# Tuning a minibinder against an RNA polymerase alpha C-terminal domain-containing protein

The target is a *Paenibacillus* protein annotated as containing a DNA-directed RNA polymerase subunit alpha C-terminal domain, and the starting design is a helical minibinder of 73 residues.

Target: MGSTFTATGTPLKYQFPMDEVYYKQSIYILASGSRRNPRSIARVLNALHDNGLRTIGDVLRTSLDDLLKLRNFGSTGQQILLELLENFGPGSNL

Starting design: NTEEEKEKEEENDFFTRFFYLMKMYENLIKEYLKNGEEDKVRGIFEDFKEDMKGMSDKMAEKVFKRIVKRFAQ

The binder sits against a mostly helical face of the target. Its first helix lays Arg17, Tyr20, Leu21, Met24 and Leu28 over a patch formed by target Tyr28, Ile29, Ala31, Pro38, Ile41 and Ala42, while binder Asp13 meets target His49. From the second helix and adjoining loop, Asp47, Glu50, Asp51 and Lys53 reach target Arg39, Ala42, Arg43, Asn46 and Asp50.

All structures and binding effects here are model predictions, and experiments might show something different. Each candidate is built on the running best and compared with it, beginning with the starting design.

## The polar contacts at His49 and Arg43

The first candidate has asparagine in place of binder Asp13 and is predicted to bind more weakly. Asp13 packs against target His49 and hydrogen-bonds to it, whereas the variant cannot be placed reliably on the target. The two side chains are similar in size, so the carboxylate may be what matters.

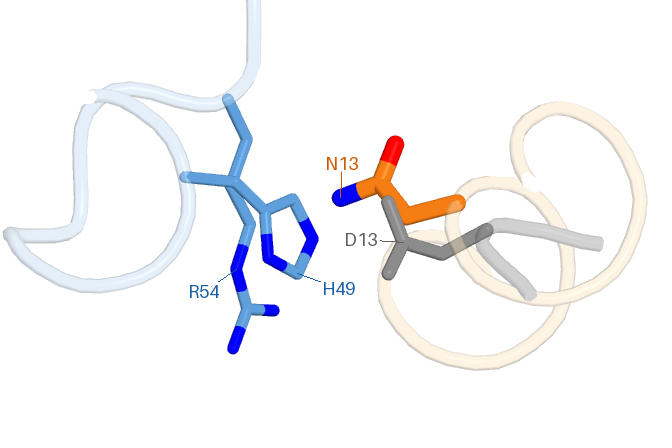
Asparagine in place of Asp13, overlaid on the earlier pose near target His49 and Arg54, with the old side chain gray, the new one orange and target residues blue. The close-ups each come from a single predicted structure, whose polar contacts are dashed; the text goes by what most predictions agree on, which may be fewer bonds.

Lysine in place of binder Glu50 leaves predicted binding essentially unchanged. The salt bridge to target Arg43 disappears and lysine finds no lasting partner. That bridge seems to contribute little, as is common for ion pairs exposed to water.

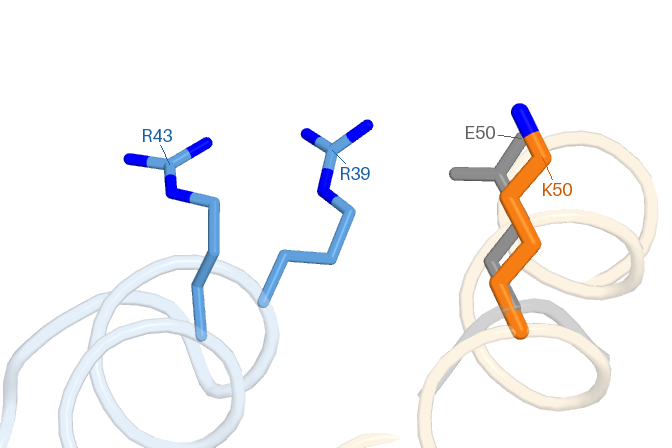
Lysine in place of Glu50, with target Arg39 and Arg43.

## The first helix against Tyr28

With leucine in place of binder Tyr20, the design is predicted to bind more weakly. The tyrosine ring rests on target Tyr28 and Ile29, and a smaller, branched side chain may cover them poorly. The variant's position is too uncertain to confirm this.

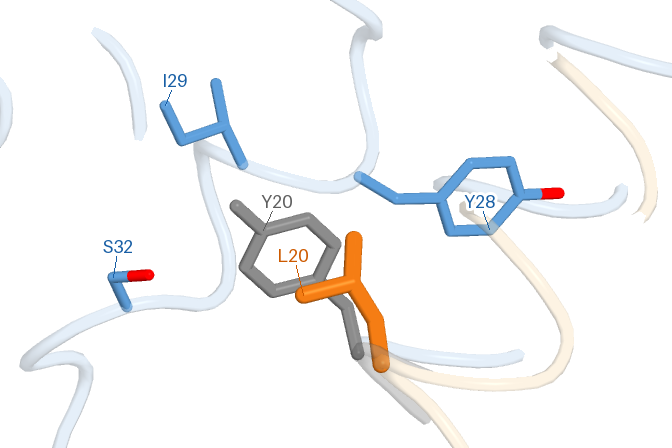
Leucine in place of Tyr20, overlaid on the earlier pose near target Tyr28, Ile29 and Ser32.

The next candidate combines phenylalanine in place of binder Tyr20 with serine in place of Glu50. It is predicted to bind more weakly, and no dependable pose emerges. Phenylalanine keeps the ring but lacks the hydroxyl, while serine cannot form a salt bridge with target Arg43. Either mutation could be responsible.

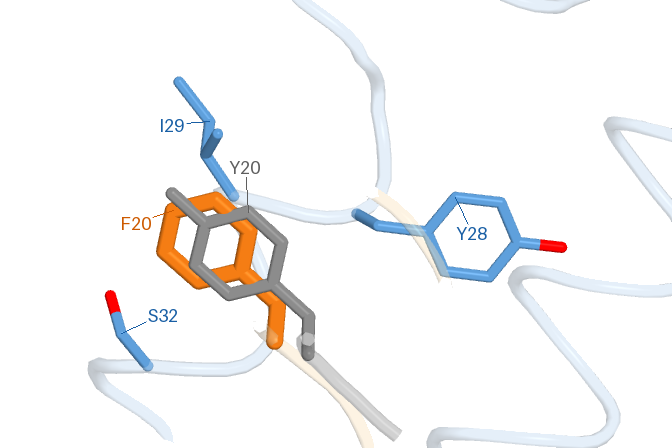
Phenylalanine in place of Tyr20, with target Tyr28, Ile29 and Ser32.

Glutamate in place of binder Arg17, together with tryptophan in place of Tyr25, gives weaker predicted binding. Arg17 lies against target Tyr28, and Tyr25 only grazes target Pro38 and Arg39. The model cannot settle on a placement, so the charge reversal and the added bulk both remain suspects.

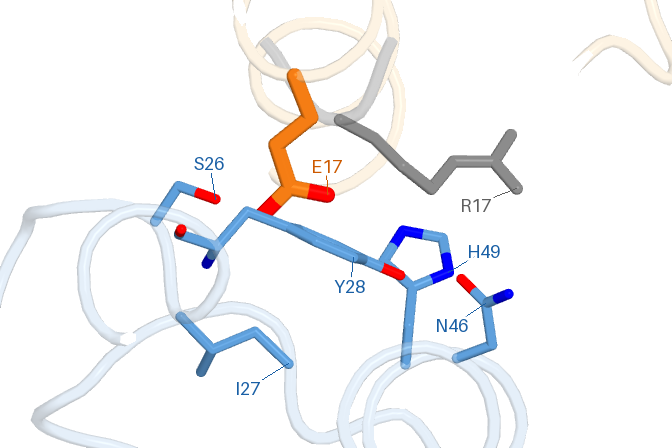
Glutamate in place of Arg17, overlaid on the earlier pose near target Tyr28, Asn46 and His49.

A candidate with only asparagine in place of binder Arg17 is predicted to bind more weakly. Its pose is uncertain, but a short, neutral amide plausibly cannot replace arginine's long chain and flat, charged tip against the ring of target Tyr28.

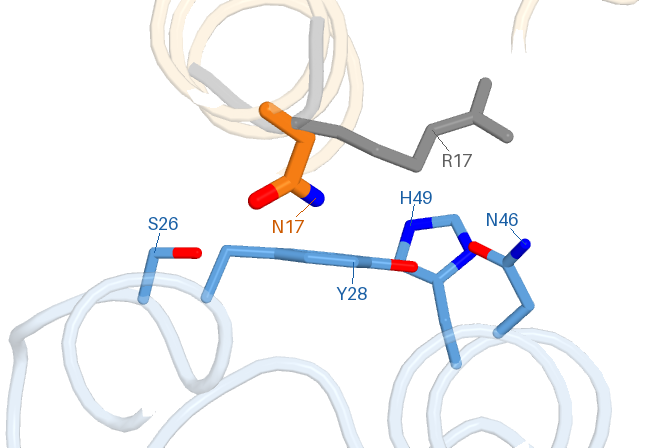
Asparagine in place of Arg17, overlaid on the earlier pose near target Tyr28, Asn46 and His49.

Glutamine in place of binder Arg17, paired with leucine in place of Lys53, lowers predicted binding and leaves the docking unresolved. Leucine cannot keep the salt bridge to target Asp50 made by Lys53, which also rests on target Asn46. The effects cannot be separated, though every candidate lacking Arg17 has fared worse.

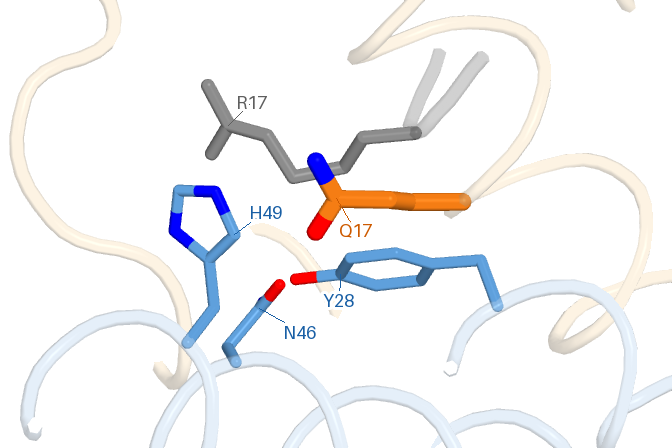
Glutamine in place of Arg17, overlaid on the earlier pose near target Tyr28, Asn46 and His49.

Phenylalanine in place of binder Leu21 makes for a design predicted to bind more weakly. Leucine fits against target Tyr28 and Ala42, where a rigid ring may be the wrong shape. Without a trustworthy pose, this remains an inference.

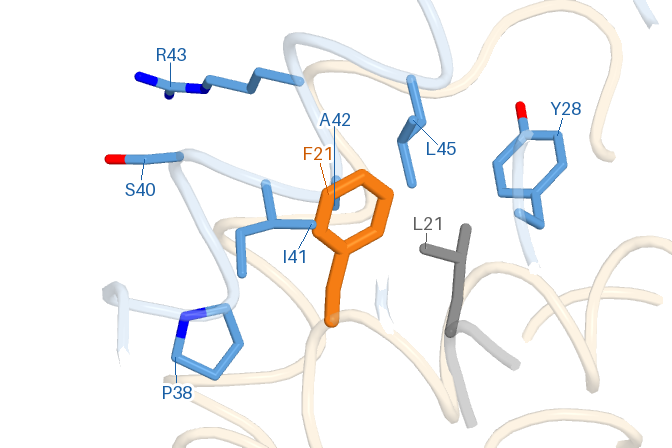
Phenylalanine in place of Leu21, overlaid on the earlier pose near target Tyr28, Ile41, Ala42 and Leu45.

## The second helix opposite Arg43

With arginine in place of binder Glu50, predicted binding weakens. The glutamate's partner is target Arg43, and the variant has no well-defined placement. Charge reversal alone cannot explain this, since lysine is tolerated; arginine's bulkier tip may be harder to accommodate.

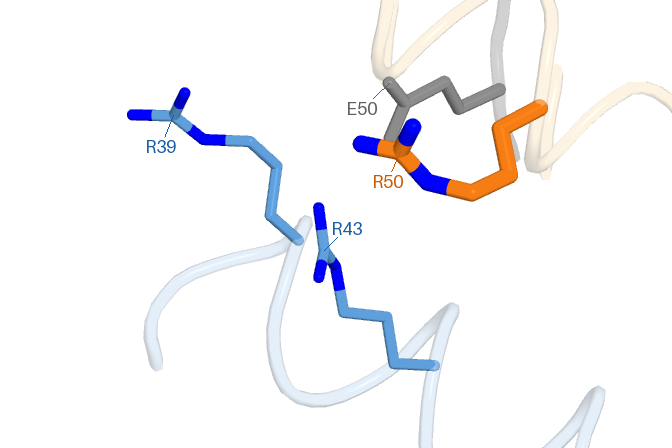
Arginine in place of Glu50, with target Arg39 and Arg43.

Lysine in place of both binder Glu50 and Arg70 is predicted to bind about as well as the running best, still the starting design. Position 70, on the third helix, has no stable target contact before or after. The bridge to target Arg43 goes and binder Tyr25 settles against target Arg39, with no evident net effect.

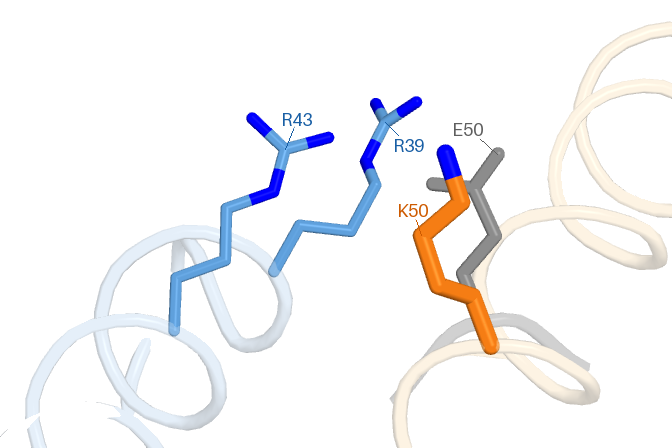
Lysine in place of Glu50, with target Arg39 and Arg43.

## The nonpolar patch from Tyr28 to Ala42

A candidate with leucine in place of binder Met24 and lysine in place of Glu50 is predicted to bind far more tightly. Leu24 retains methionine's contacts with target Ala31, Pro38 and Ile41 but gives up Ala42. Lys50 has no steady partner, and binder Tyr25 again leans on target Arg39. Since Lys50 alone makes little difference, leucine is the likely source of the gain, perhaps because it is less flexible and fits more snugly. Both mutations enter the running best.

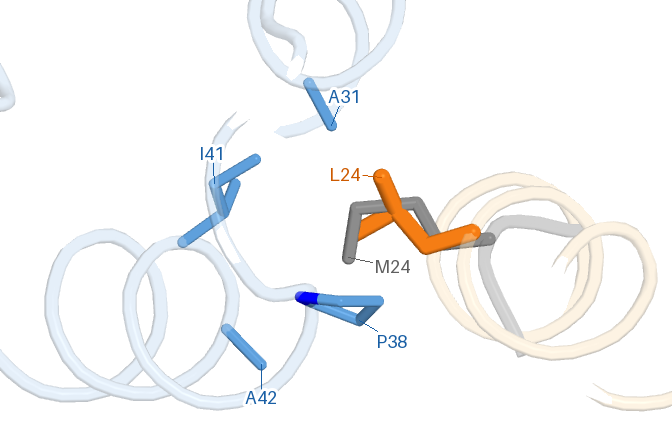
Leucine in place of Met24, with target Ala31, Pro38, Ile41 and Ala42.

Leucine in place of binder Phe18 is predicted to bind more weakly than this new running best. Neither residue holds a contact with the target, and binder Leu24 even gains one with target Ala42. The contacts do not explain the loss; Phe18 may support the binder's own fold.

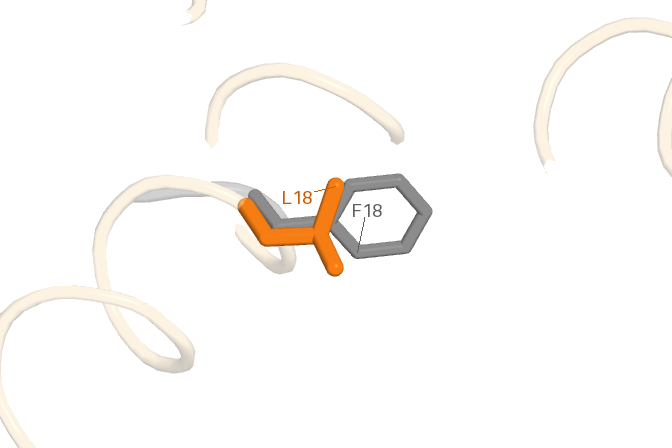
Leucine in place of Phe18, with no target residue close enough to draw.

Given methionine in place of binder Tyr20, the design is predicted to bind far more weakly. Methionine still touches target Tyr28 and Ile29, so the partners are unchanged. Taken with the leucine result, this suggests that tyrosine offers something, perhaps its broad, rigid face, that these nonaromatic chains lack.

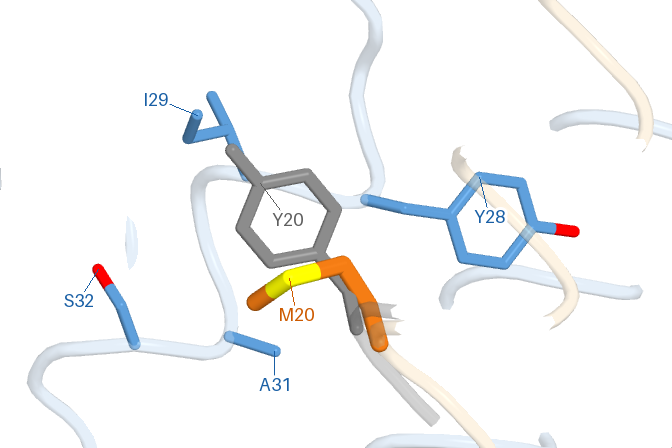
Methionine in place of Tyr20, with target Tyr28, Ile29, Ala31 and Ser32.

Methionine in place of binder Leu21 reduces predicted binding. The contacts with target Tyr28 and Ala42 survive, and binder Leu24 also reaches Ala42. With phenylalanine disfavored too, the site appears to prefer leucine's compact, branched shape over nonpolar character alone.

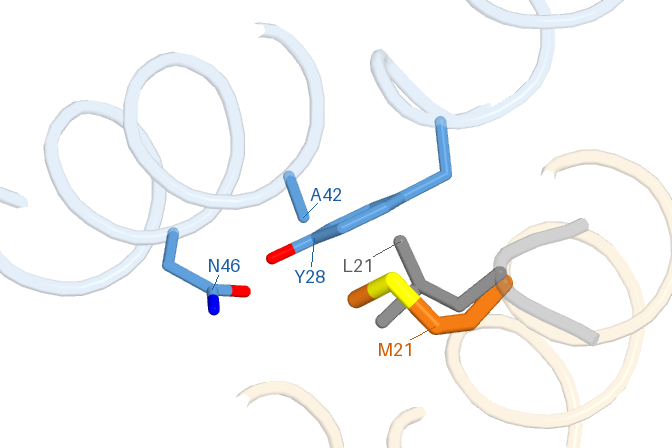
Methionine in place of Leu21, with target Tyr28, Ala42 and Asn46.

The next candidate carries methionine in place of binder Leu24 and lysine in place of Glu31, and is predicted to bind far more weakly. Met24 regains target Ala42 alongside Ala31, Pro38 and Ile41, while position 31 of the binder makes no lasting contact in either form. This fits a preference for Leu24, although Lys31 could share the blame.

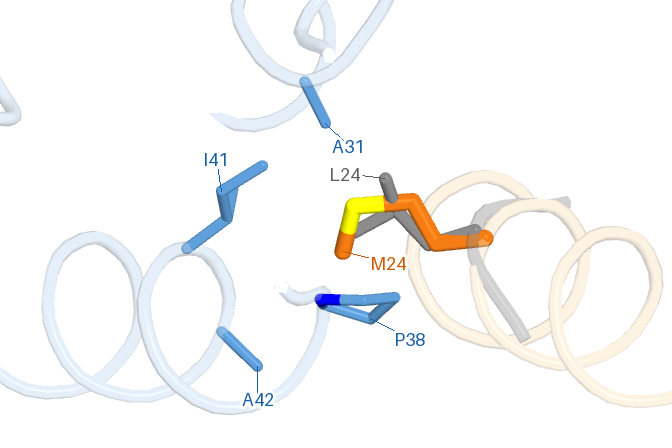
Methionine in place of Leu24, with target Ala31, Pro38, Ile41 and Ala42.

## Around Pro38 and Arg39

With methionine in place of binder Tyr25, the candidate is predicted to bind far more tightly. Tyrosine presses on target Pro38 and Arg39, whereas methionine just brushes Pro38. Elsewhere, binder Phe48 now packs on Pro38, and binder Arg17 gains hydrogen bonds to target Tyr28 and Asn46. Packing is lost from binder Asp13 to target His49, Leu24 to target Ile41, and Asp47 to target Arg39. Removing the ring may let the whole binder seat more favorably. Met25 joins the running best.

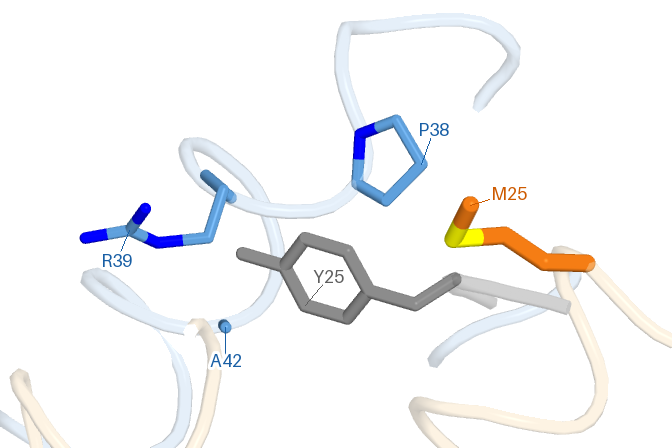
Methionine in place of Tyr25, with target Pro38, Arg39 and Ala42.

Glutamate in place of binder Asp47 brings no appreciable change in predicted binding. Aspartate now scarcely reaches target Arg39, and the longer glutamate forms a salt bridge with it. The bridge may add little because binder Asp51 already pairs with Arg39 in the running best, which keeps Asp47.

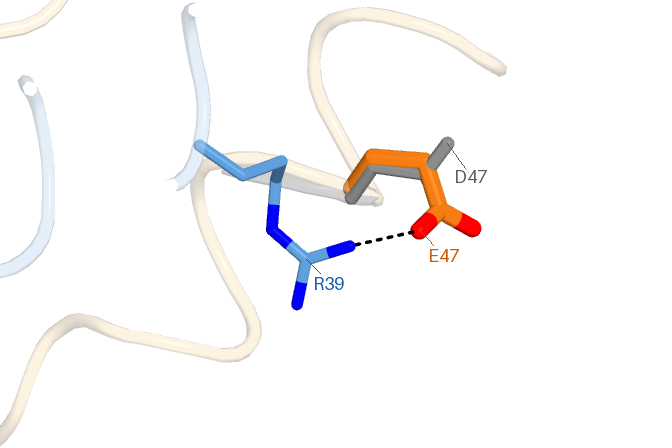
Glutamate in place of Asp47, with target Arg39.

## What the target wants from a binder

The best design overall carries Leu24, Met25 and Lys50. It is predicted to bind far more tightly than the starting design, and its interface is modelled with confidence.

Final design: NTEEEKEKEEENDFFTRFFYLMKLMENLIKEYLKNGEEDKVRGIFEDFKKDMKGMSDKMAEKVFKRIVKRFAQ

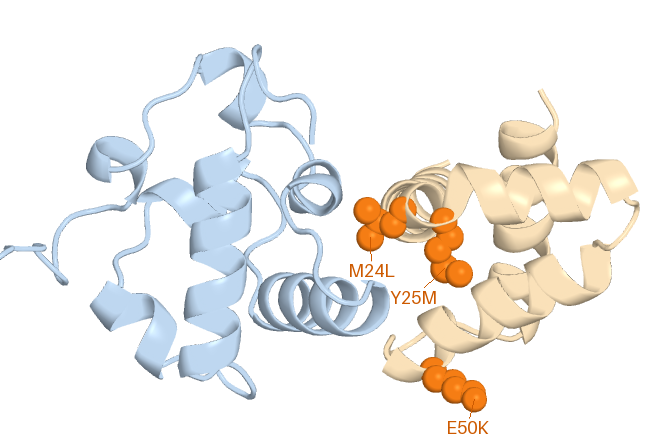
The final complex, with the target pale blue, the binder pale orange and side chains that differ from the start as orange spheres.

The predictions favor a closely fitted nonpolar center on the binder's first helix: tyrosine at 20 over target Tyr28 and Ile29, leucine at 21 against target Tyr28 and Ala42, and leucine at 24 on target Ala31 and Pro38. They prefer methionine to tyrosine at 25, with binder Phe48 covering target Pro38, Arg39 and Ala42.

Around this center, they favor aspartate at 13 for its hydrogen bond to target His49, and arginine at 17, which packs on target Tyr28 and His49 and hydrogen-bonds to Tyr28 and Asn46. Binder Asp51 forms salt bridges with target Arg39 and Arg43 and a backbone hydrogen bond with Asn46, on which binder Met52 also rests. Positions 48, 51 and 52 were never varied, so their roles are read from the modelled structure alone.

The predictions argue against methionine at binder positions 20, 21 and probably 24, leucine at 18 or 20, phenylalanine at 21, asparagine at 13 or 17, and arginine at 50. Salt bridges from positions 47 and 50 appear optional. On this surface, side-chain shape seems to matter more than adding contacts.